Designing a minibinder against a Brevibacillus poly A polymerase head domain-containing protein

The target was a poly A polymerase head domain-containing protein from Brevibacillus, possibly just one domain of it.

Target sequence: MGSAWRCAHEDYNQTGMILKRIELLREVSPQVDRLLHDLSSYGNLILIGGAVRDLAESRTPRDYDIIVDAPDTRFAEAFSSFSYKQNRFGGYKLKVDGIEFDIWGIQSNWAFRERLLAPNFENISKGVFFNFDAVSFHLQWQNLDCTYFMEAINSRVLDILLDDEVVWKNPTPEVNVVRAWKIHKTRGLQFSDRLRNYIREWAATADNPQERLVEAERKHYGDGSQLSYDDYSQLLSHVKA

Starting minibinder: MSSEEEKKERIEDKEEELQEKIRKLIRIMSKGDSDDPDDKEEIKSLSVQIKYLFKQLLLAIEEE

Co-folded model of the target and the binder:
Amino acid sequence: MGSAWRCAHEDYNQTGMILKRIELLREVSPQVDRLLHDLSSYGNLILIGGAVRDLAESRTPRDYDIIVDAPDTRFAEAFSSFSYKQNRFGGYKLKVDGIEFDIWGIQSNWAFRERLLAPNFENISKGVFFNFDAVSFHLQWQNLDCTYFMEAINSRVLDILLDDEVVWKNPTPEVNVVRAWKIHKTRGLQFSDRLRNYIREWAATADNPQERLVEAERKHYGDGSQLSYDDYSQLLSHVKA
Amino acid sequence: MSSEEEKKERIEDKEEELQEKIRKLIRIMSKGDSDDPDDKEEIKSLSVQIKYLFKQLLLAIEEE
Repeated sequence: MGSAWRCAHEDYNQTGMILKRIELLREVSPQVDRLLHDLSSYGNLILIGGAVRDLAESRTPRDYDIIVDAPDTRFAEAFSSFSYKQNRFGGYKLKVDGIEFDIWGIQSNWAFRERLLAPNFENISKGVFFNFDAVSFHLQWQNLDCTYFMEAINSRVLDILLDDEVVWKNPTPEVNVVRAWKIHKTRGLQFSDRLRNYIREWAATADNPQERLVEAERKHYGDGSQLSYDDYSQLLSHVKA
Repeated sequence: MSSEEEKKERIEDKEEELQEKIRKLIRIMSKGDSDDPDDKEEIKSLSVQIKYLFKQLLLAIEEE
């Protein structure tokens, strides 16, 4: 797992692998190609998160999270002819040739919206909750930012990337707790002291914390993946140690 | 060593995903109702996904 990530000075170029796989997607789907082309007329396009990891690891992303670095939401004109849904946070979800896209204006990131960070490419990684999720690929500049992600992999520690002032303004603590446990179980990362404290404080103040985690998992990770009572007990034991 | 084992695992994962998509496509096509508009849309979607997976598989093999 860690040996596949040699993004800075290794013999193999993860940037090139990501770019080739995006080009293949555009080749097989003229509609995806048209979407990305039209979006790019409004601003820079930044692929983020799991999609970047999957492409670098030669896996097919479940969906493509794209940030549009544009001053407003007029970029949505690029997909006005597609069927899409908009969530309460301003993100757009659409499916093109069976490929799922989650498209966001750069101003819609909650840390930028709260004016905690200036909205630019460098700060996108600083605006995500976990170090493990801090991967981004600038489509036009063909730049990969994986610094904080590589720190997570090399240390084998999942940590909160956001500063303390920003962390508890985050609106979805249940989702963060569920995701932390999923990353621990699937990738074997241990929790930092800071992350353990975050989860303990949430659990101590939440009404019916197990029910909240089950609902959060169902809502954000879909059918068939559930936190069991045993998983919740394991999570609590993990963070108390 | 780990690099070669990781490449082999990635290729096997893509082969498995490709087989799953092909099986799903065949299942839809053998229903006998080719005029269902939801099925027609899913066939088109699966066709794109299959092409993408196949090209990715070829790329992974060539990344020696």

Every structure and every effect on binding described here was predicted by computer, and none was measured.

The first step was Glu6Trp + Asp13Glu, both in the binder's first helix. Glu6 had made a hydrogen bond to the target's Ser3, while Asp13 had no lasting contact. The pair was predicted to improve binding greatly and became the incumbent, the design on which further mutations were made. Trp6 lay against the target's Glu57, and Glu13 formed a salt bridge with its Arg59. A broad ring offers surface to bury, and glutamate reaches one carbon farther than aspartate, so either could have supplied the gain.

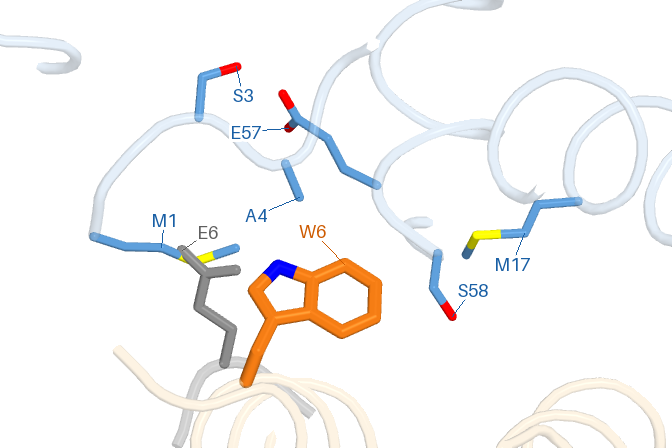
Glu6Trp near the target's Ser3, Ala4, Met17 and Glu57, with the old side chain gray, the new one orange and target residues blue. In every panel, a dashed line is a polar contact in that particular model; the discussion ignores those that don't recur across predictions.

Ser45Ala + Tyr52Phe followed, in the second helix. Ser45 had only grazed the target's Asp97 and Gly98. Tyr52 had sat among its Leu24, Leu25, Val28 and Thr60, hydrogen bonding to Tyr64 and the backbone of Arg21. Predicted binding improved, and both mutations were kept. Phe52 gave up the hydrogen bonds but stayed against the leucines and valine, while Ala45 settled against Asp97. The binder's Gln49 gained a hydrogen bond to the backbone of Gly98, and its Lys44 lost a salt bridge to Asp97. This largely hydrophobic patch apparently did not need the tyrosine hydroxyl.

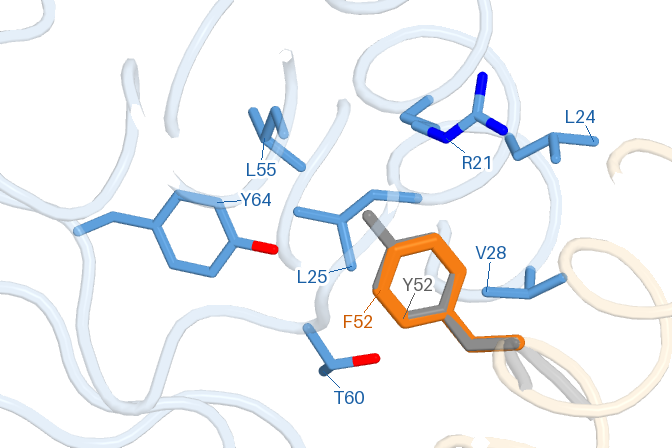
Tyr52Phe among the target's Arg21, Leu24, Leu25, Val28, Thr60 and Tyr64.

Next came Glu9Arg + Arg10Gln. Glu9 had no regular partner. Arg10 had hydrogen bonded to the backbone of the target's Glu57 and rested against Ser58 and Arg59, close to the latter's positive charge. This step was predicted to impair binding severely and was dropped. The binder could no longer be placed reliably, so there were no new contacts to interpret. Arg9 may have been repelled by the target's Arg59, or glutamine may have fitted poorly at position 10.

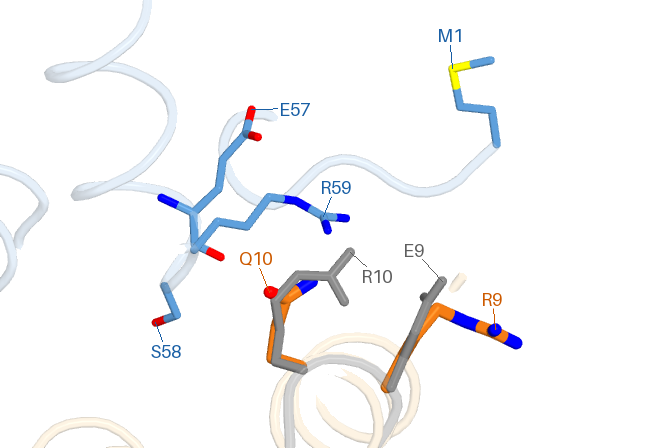
Glu9Arg + Arg10Gln beside the target's Glu57, Ser58 and Arg59.

Glu13Arg + Leu59Phe changed one residue in each helix. Glu13 had held the salt bridge to the target's Arg59, and the binder's Leu59 had leaned on the target's Lys20 and Arg21. Binding was predicted to suffer badly, and the incumbent stood. Arg13 found a hydrogen bond to the backbone of Glu57 but brought a positive charge close to Arg59. Phe59 touched Met17 and Lys20, leaving Arg21. Turning an attraction into a repulsion was a plausible cause, though the bulkier ring may have contributed.

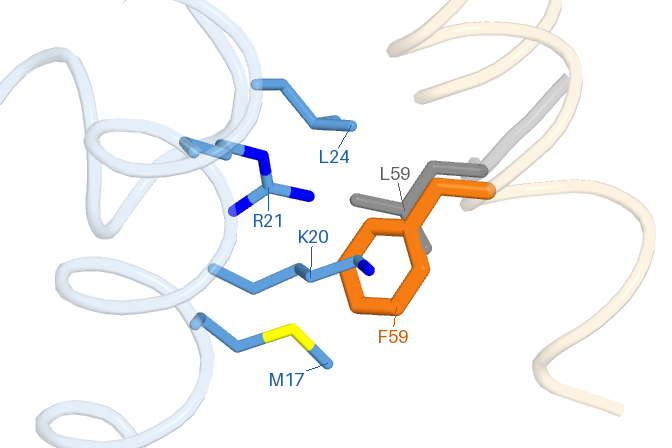
Leu59Phe with the target's Met17, Lys20, Arg21 and Leu24.

Lys14His + Lys55Ser replaced two lysines. Lys14 had hydrogen bonded to both the backbone and side chain of the target's Ser58. Lys55 had stretched over its Leu24 and Val28 and formed a salt bridge with Glu27. The pair was rejected, with a large predicted loss of binding. His14 kept only the backbone bond, and Ser55 touched only Leu24. Both replacements had less reach than lysine, and either may have been too short for its site.

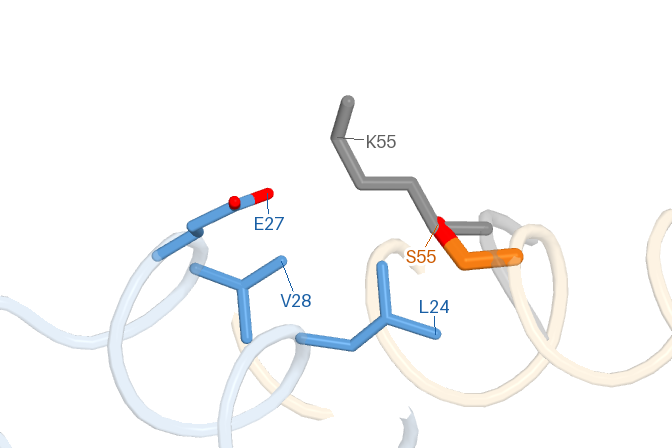
Lys55Ser opposite the target's Leu24, Glu27 and Val28.

Ala60His was tried alone, near the end of the second helix, where alanine had just brushed the target's Arg21 and Ser58. It was predicted to improve binding and joined the incumbent. His60 hydrogen bonded to Ser58, suggesting that a longer, polar side chain could use a partner that a methyl group could not. Nearby contacts shifted too, with the binder's Gln56 losing a hydrogen bond to Thr60 and its Glu63 a salt bridge to Arg21, though both reappeared in later models.

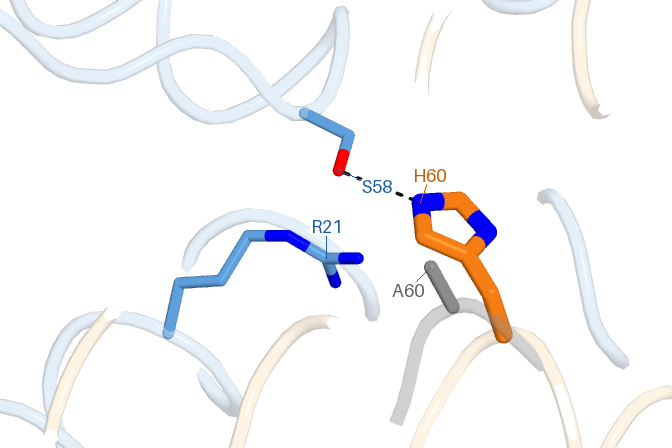
Ala60His next to the target's Arg21 and Ser58.

The following step combined Ser3Glu + Arg10Ile + Lys44His. The binder's Ser3 had made only glancing contact with the target's Cys7. Arg10 still lay along Glu57, Ser58 and Arg59, and Lys44 was modelled in a salt bridge with Asp97 again. Together they improved predicted binding, and all three were carried forward. Glu3 hardly met the target, His44 hydrogen bonded to Asp97, and Ile10 kept the packing against Ser58 and Arg59 without the charge. The binder's Glu9 now formed a salt bridge with Arg59, its Trp6 bonded to the backbone of Glu57, and its Lys14 bonded to Thr60. Relief of repulsion near Arg59 was an appealing explanation, but no mutation was tested separately.

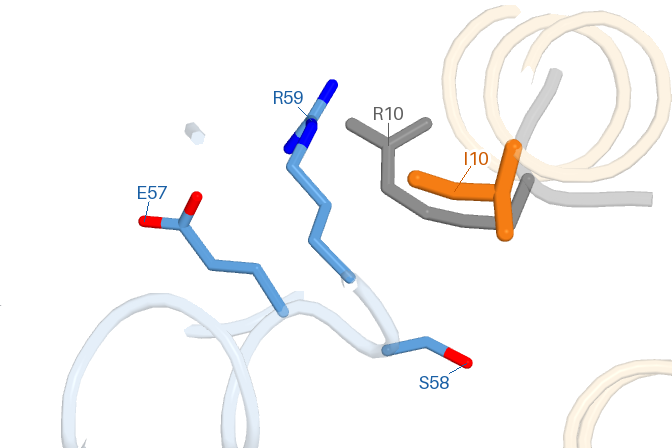
Arg10Ile against the target's Glu57, Ser58 and Arg59.

Then came Lys7Asn + Lys14Leu + Lys55Leu. Lys7 had no stable contact, Lys14 had bonded to the target's Thr60 and the backbone of Ser58, and Lys55 had covered Leu24 and Val28. The trio was predicted to impair binding sharply and was discarded. Asn7 stayed clear of the target, Leu14 scarcely reached Ser58, and the binder's Leu55 retained only Leu24. Trp6 lost its hold on the target's Met17 and the Glu57 backbone, and the Glu9 salt bridge vanished. Leucine's side chain cannot hydrogen bond, so the change at position 14 may have loosened the first helix.

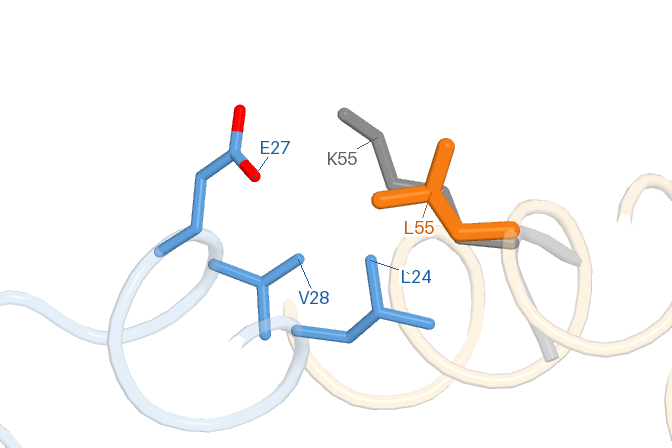
Lys55Leu facing the target's Leu24, Glu27 and Val28.

Lys51Ala + Gln56Val altered the middle of the second helix. Lys51 had rested on the target's Val28, while Gln56 had touched Leu24 and hydrogen bonded to Thr60. Predicted binding fell steeply, so neither was adopted. Ala51 still met Val28. Val56 sat against Arg21, Ser58 and Thr60 but could not replace the hydrogen bond, and the same Trp6 and Glu9 contacts disappeared as in the previous step. A short, branched side chain, less at home in a helix, probably suited this partly polar site poorly.

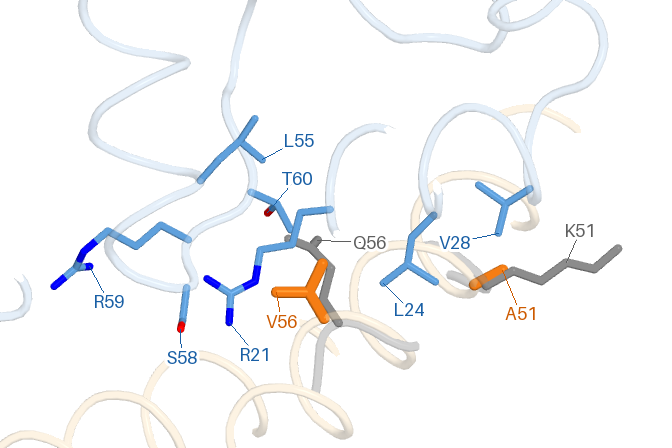
Lys51Ala + Gln56Val with the target's Arg21, Leu24, Val28, Ser58 and Thr60.

In Lys24Gln + Lys55Leu, the binder's Lys24 had no persistent contact, and Lys55 had lain across the target's Leu24 and Val28. The step left predicted binding about the same, and the incumbent was retained. Gln24 found no partner either, and Leu55 again touched only Leu24, a reduction that seemed to cost little.

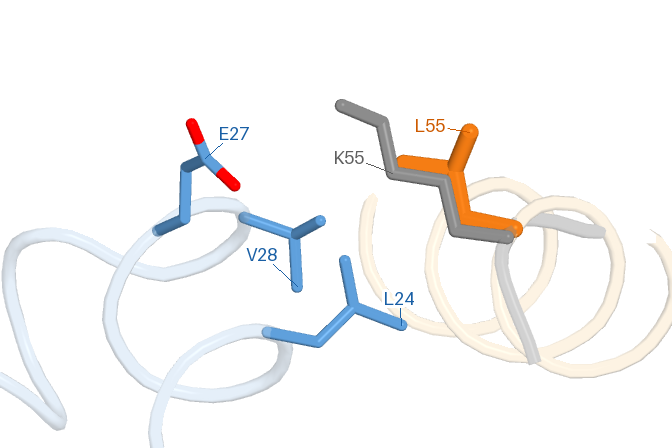
Lys55Leu alongside the target's Leu24, Glu27 and Val28.

Leu59Ile changed only the shape of a binder side chain that had rested on the target's Lys20 and Arg21. It was predicted to impair binding and was set aside. Ile59 kept Lys20 but lost Arg21, while the binder's Trp6 parted from Met17 and its Lys55 from Val28. Phenylalanine had also lost Arg21 here, so leucine's particular shape may matter more than hydrophobicity alone.

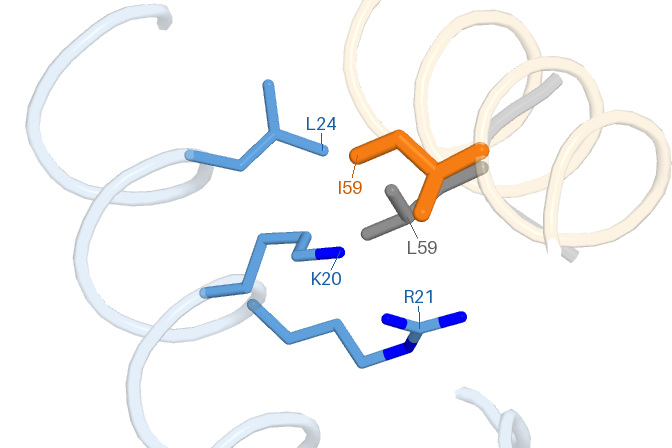
Leu59Ile near the target's Lys20, Arg21 and Leu24.

Lys55Leu was then made by itself, replacing the lysine that spanned the target's Leu24 and Val28. The predicted effect on binding was negligible, and it was not kept. Leucine once more contacted Leu24 alone. That tolerance suggested that the heavy loss with Lys7Asn + Lys14Leu + Lys55Leu came from the other mutations, most plausibly Lys14Leu, since Lys7 had no lasting contact.

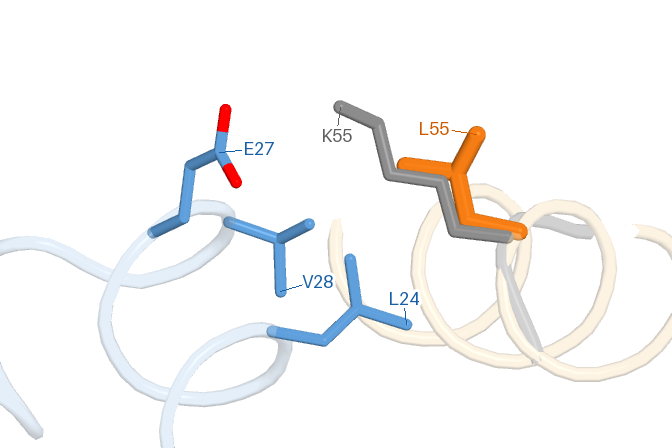
Lys55Leu with the target's Leu24, Glu27 and Val28.

Lys51Ala was also isolated, trimming the lysine that touched the target's Val28. Binding was predicted to be essentially unchanged, and the incumbent stayed. Alanine preserved the contact, so the lysine's charged tip seemed dispensable. This pointed to Gln56Val as the likely source of the earlier pair's loss.

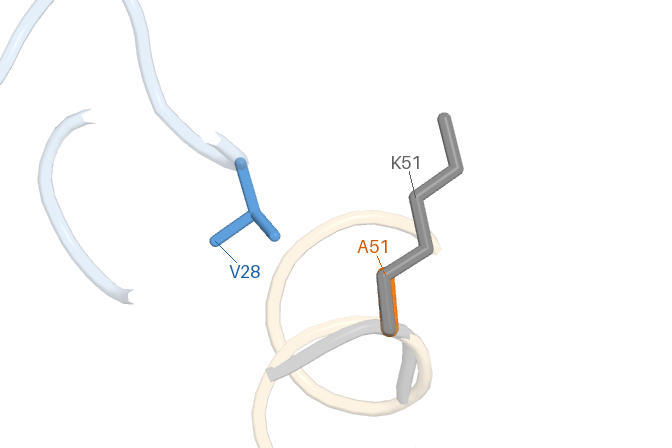
Lys51Ala beside the target's Val28.

Glu15Ile + Lys51Ala paired the same trim, opposite the target's Val28, with a change to a binder glutamate that had no regular contact. It made no clear difference to predicted binding and was not carried forward. Ile15 stayed off the interface, and Ala51 still touched Val28. The binder's Glu17 gained a hydrogen bond to Thr60 and its Leu59 a contact with Leu24, without evident benefit.

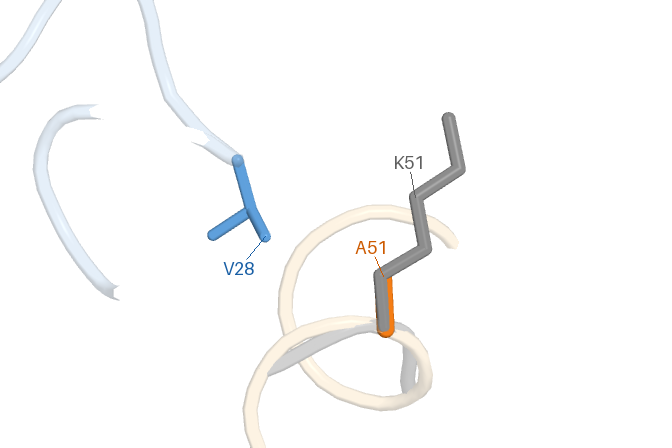
Lys51Ala opposite the target's Val28.

Glu17Ile replaced a first-helix residue that had only skimmed the target's Thr60. The mutation was predicted to impair binding, and the incumbent remained. Ile17 made no lasting contact. Glutamate's occasional hydrogen bond to Thr60 may have been useful, but the contacts did not really explain the loss.

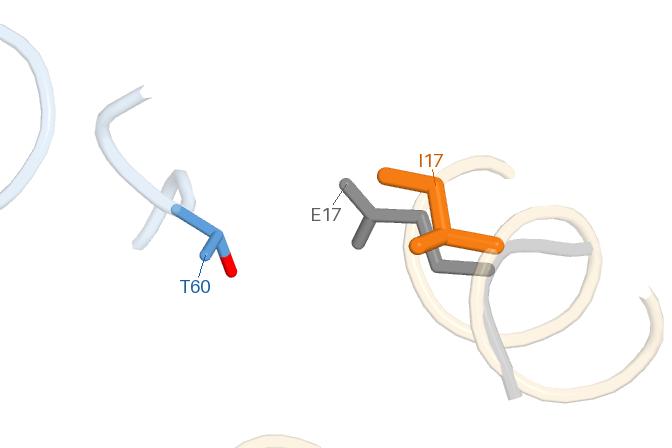
Glu17Ile near the target's Thr60.

The best design overall carried Ser3Glu + Glu6Trp + Arg10Ile + Asp13Glu + Lys44His + Ser45Ala + Tyr52Phe + Ala60His. It was predicted to bind far better than the starting design, with a confidently modelled interface.

Final minibinder: MSEEEWKKEIIEEKEEELQEKIRKLIRIMSKGDSDDPDDKEEIHALSVQIKFLFKQLLLHIEEE

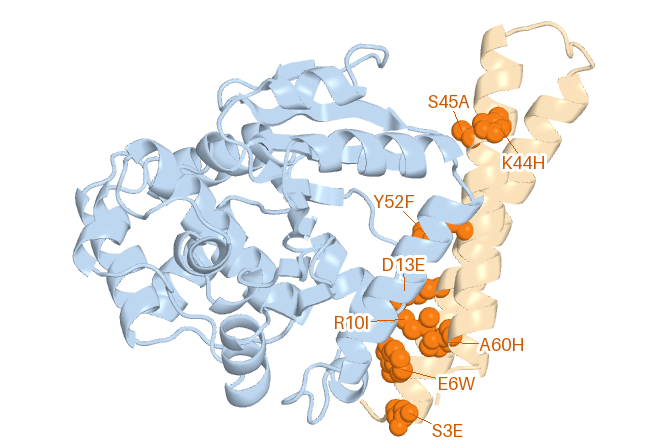
The final complex, with the target pale blue, the binder pale orange and the side chains that differ from the start as orange spheres.

On the binder's first helix, the predictions favored a close match to the target's stretch from Glu57 to Thr60. That meant a large aromatic at position 6 against Ala4, Met17 and Glu57, glutamates at 9 and 13 to pair with Arg59, and an uncharged isoleucine at 10 between them. A long hydrogen bond donor at 14 served Ser58 and Thr60, and glutamate was preferred to isoleucine at 17.

On the second helix, they favored phenylalanine at 52 against the target's Leu24, Leu25 and Val28, and leucine at 59 against Lys20 and Arg21. Polar side chains completed the interface, with Gln56 bonding to the target's Thr60, His60 to Ser58, and Glu63, just past the helix, pairing with Arg21. His44, Ala45, Val48 and Gln49 gathered around the target's Asp97, while position 51 tolerated alanine and 55 tolerated leucine. Although several were tested only in combination, the changes the predictions argued against were added positive charge near the target's Arg59, weaker hydrogen bonding at binder positions 14 and 56, and a differently shaped side chain at 59.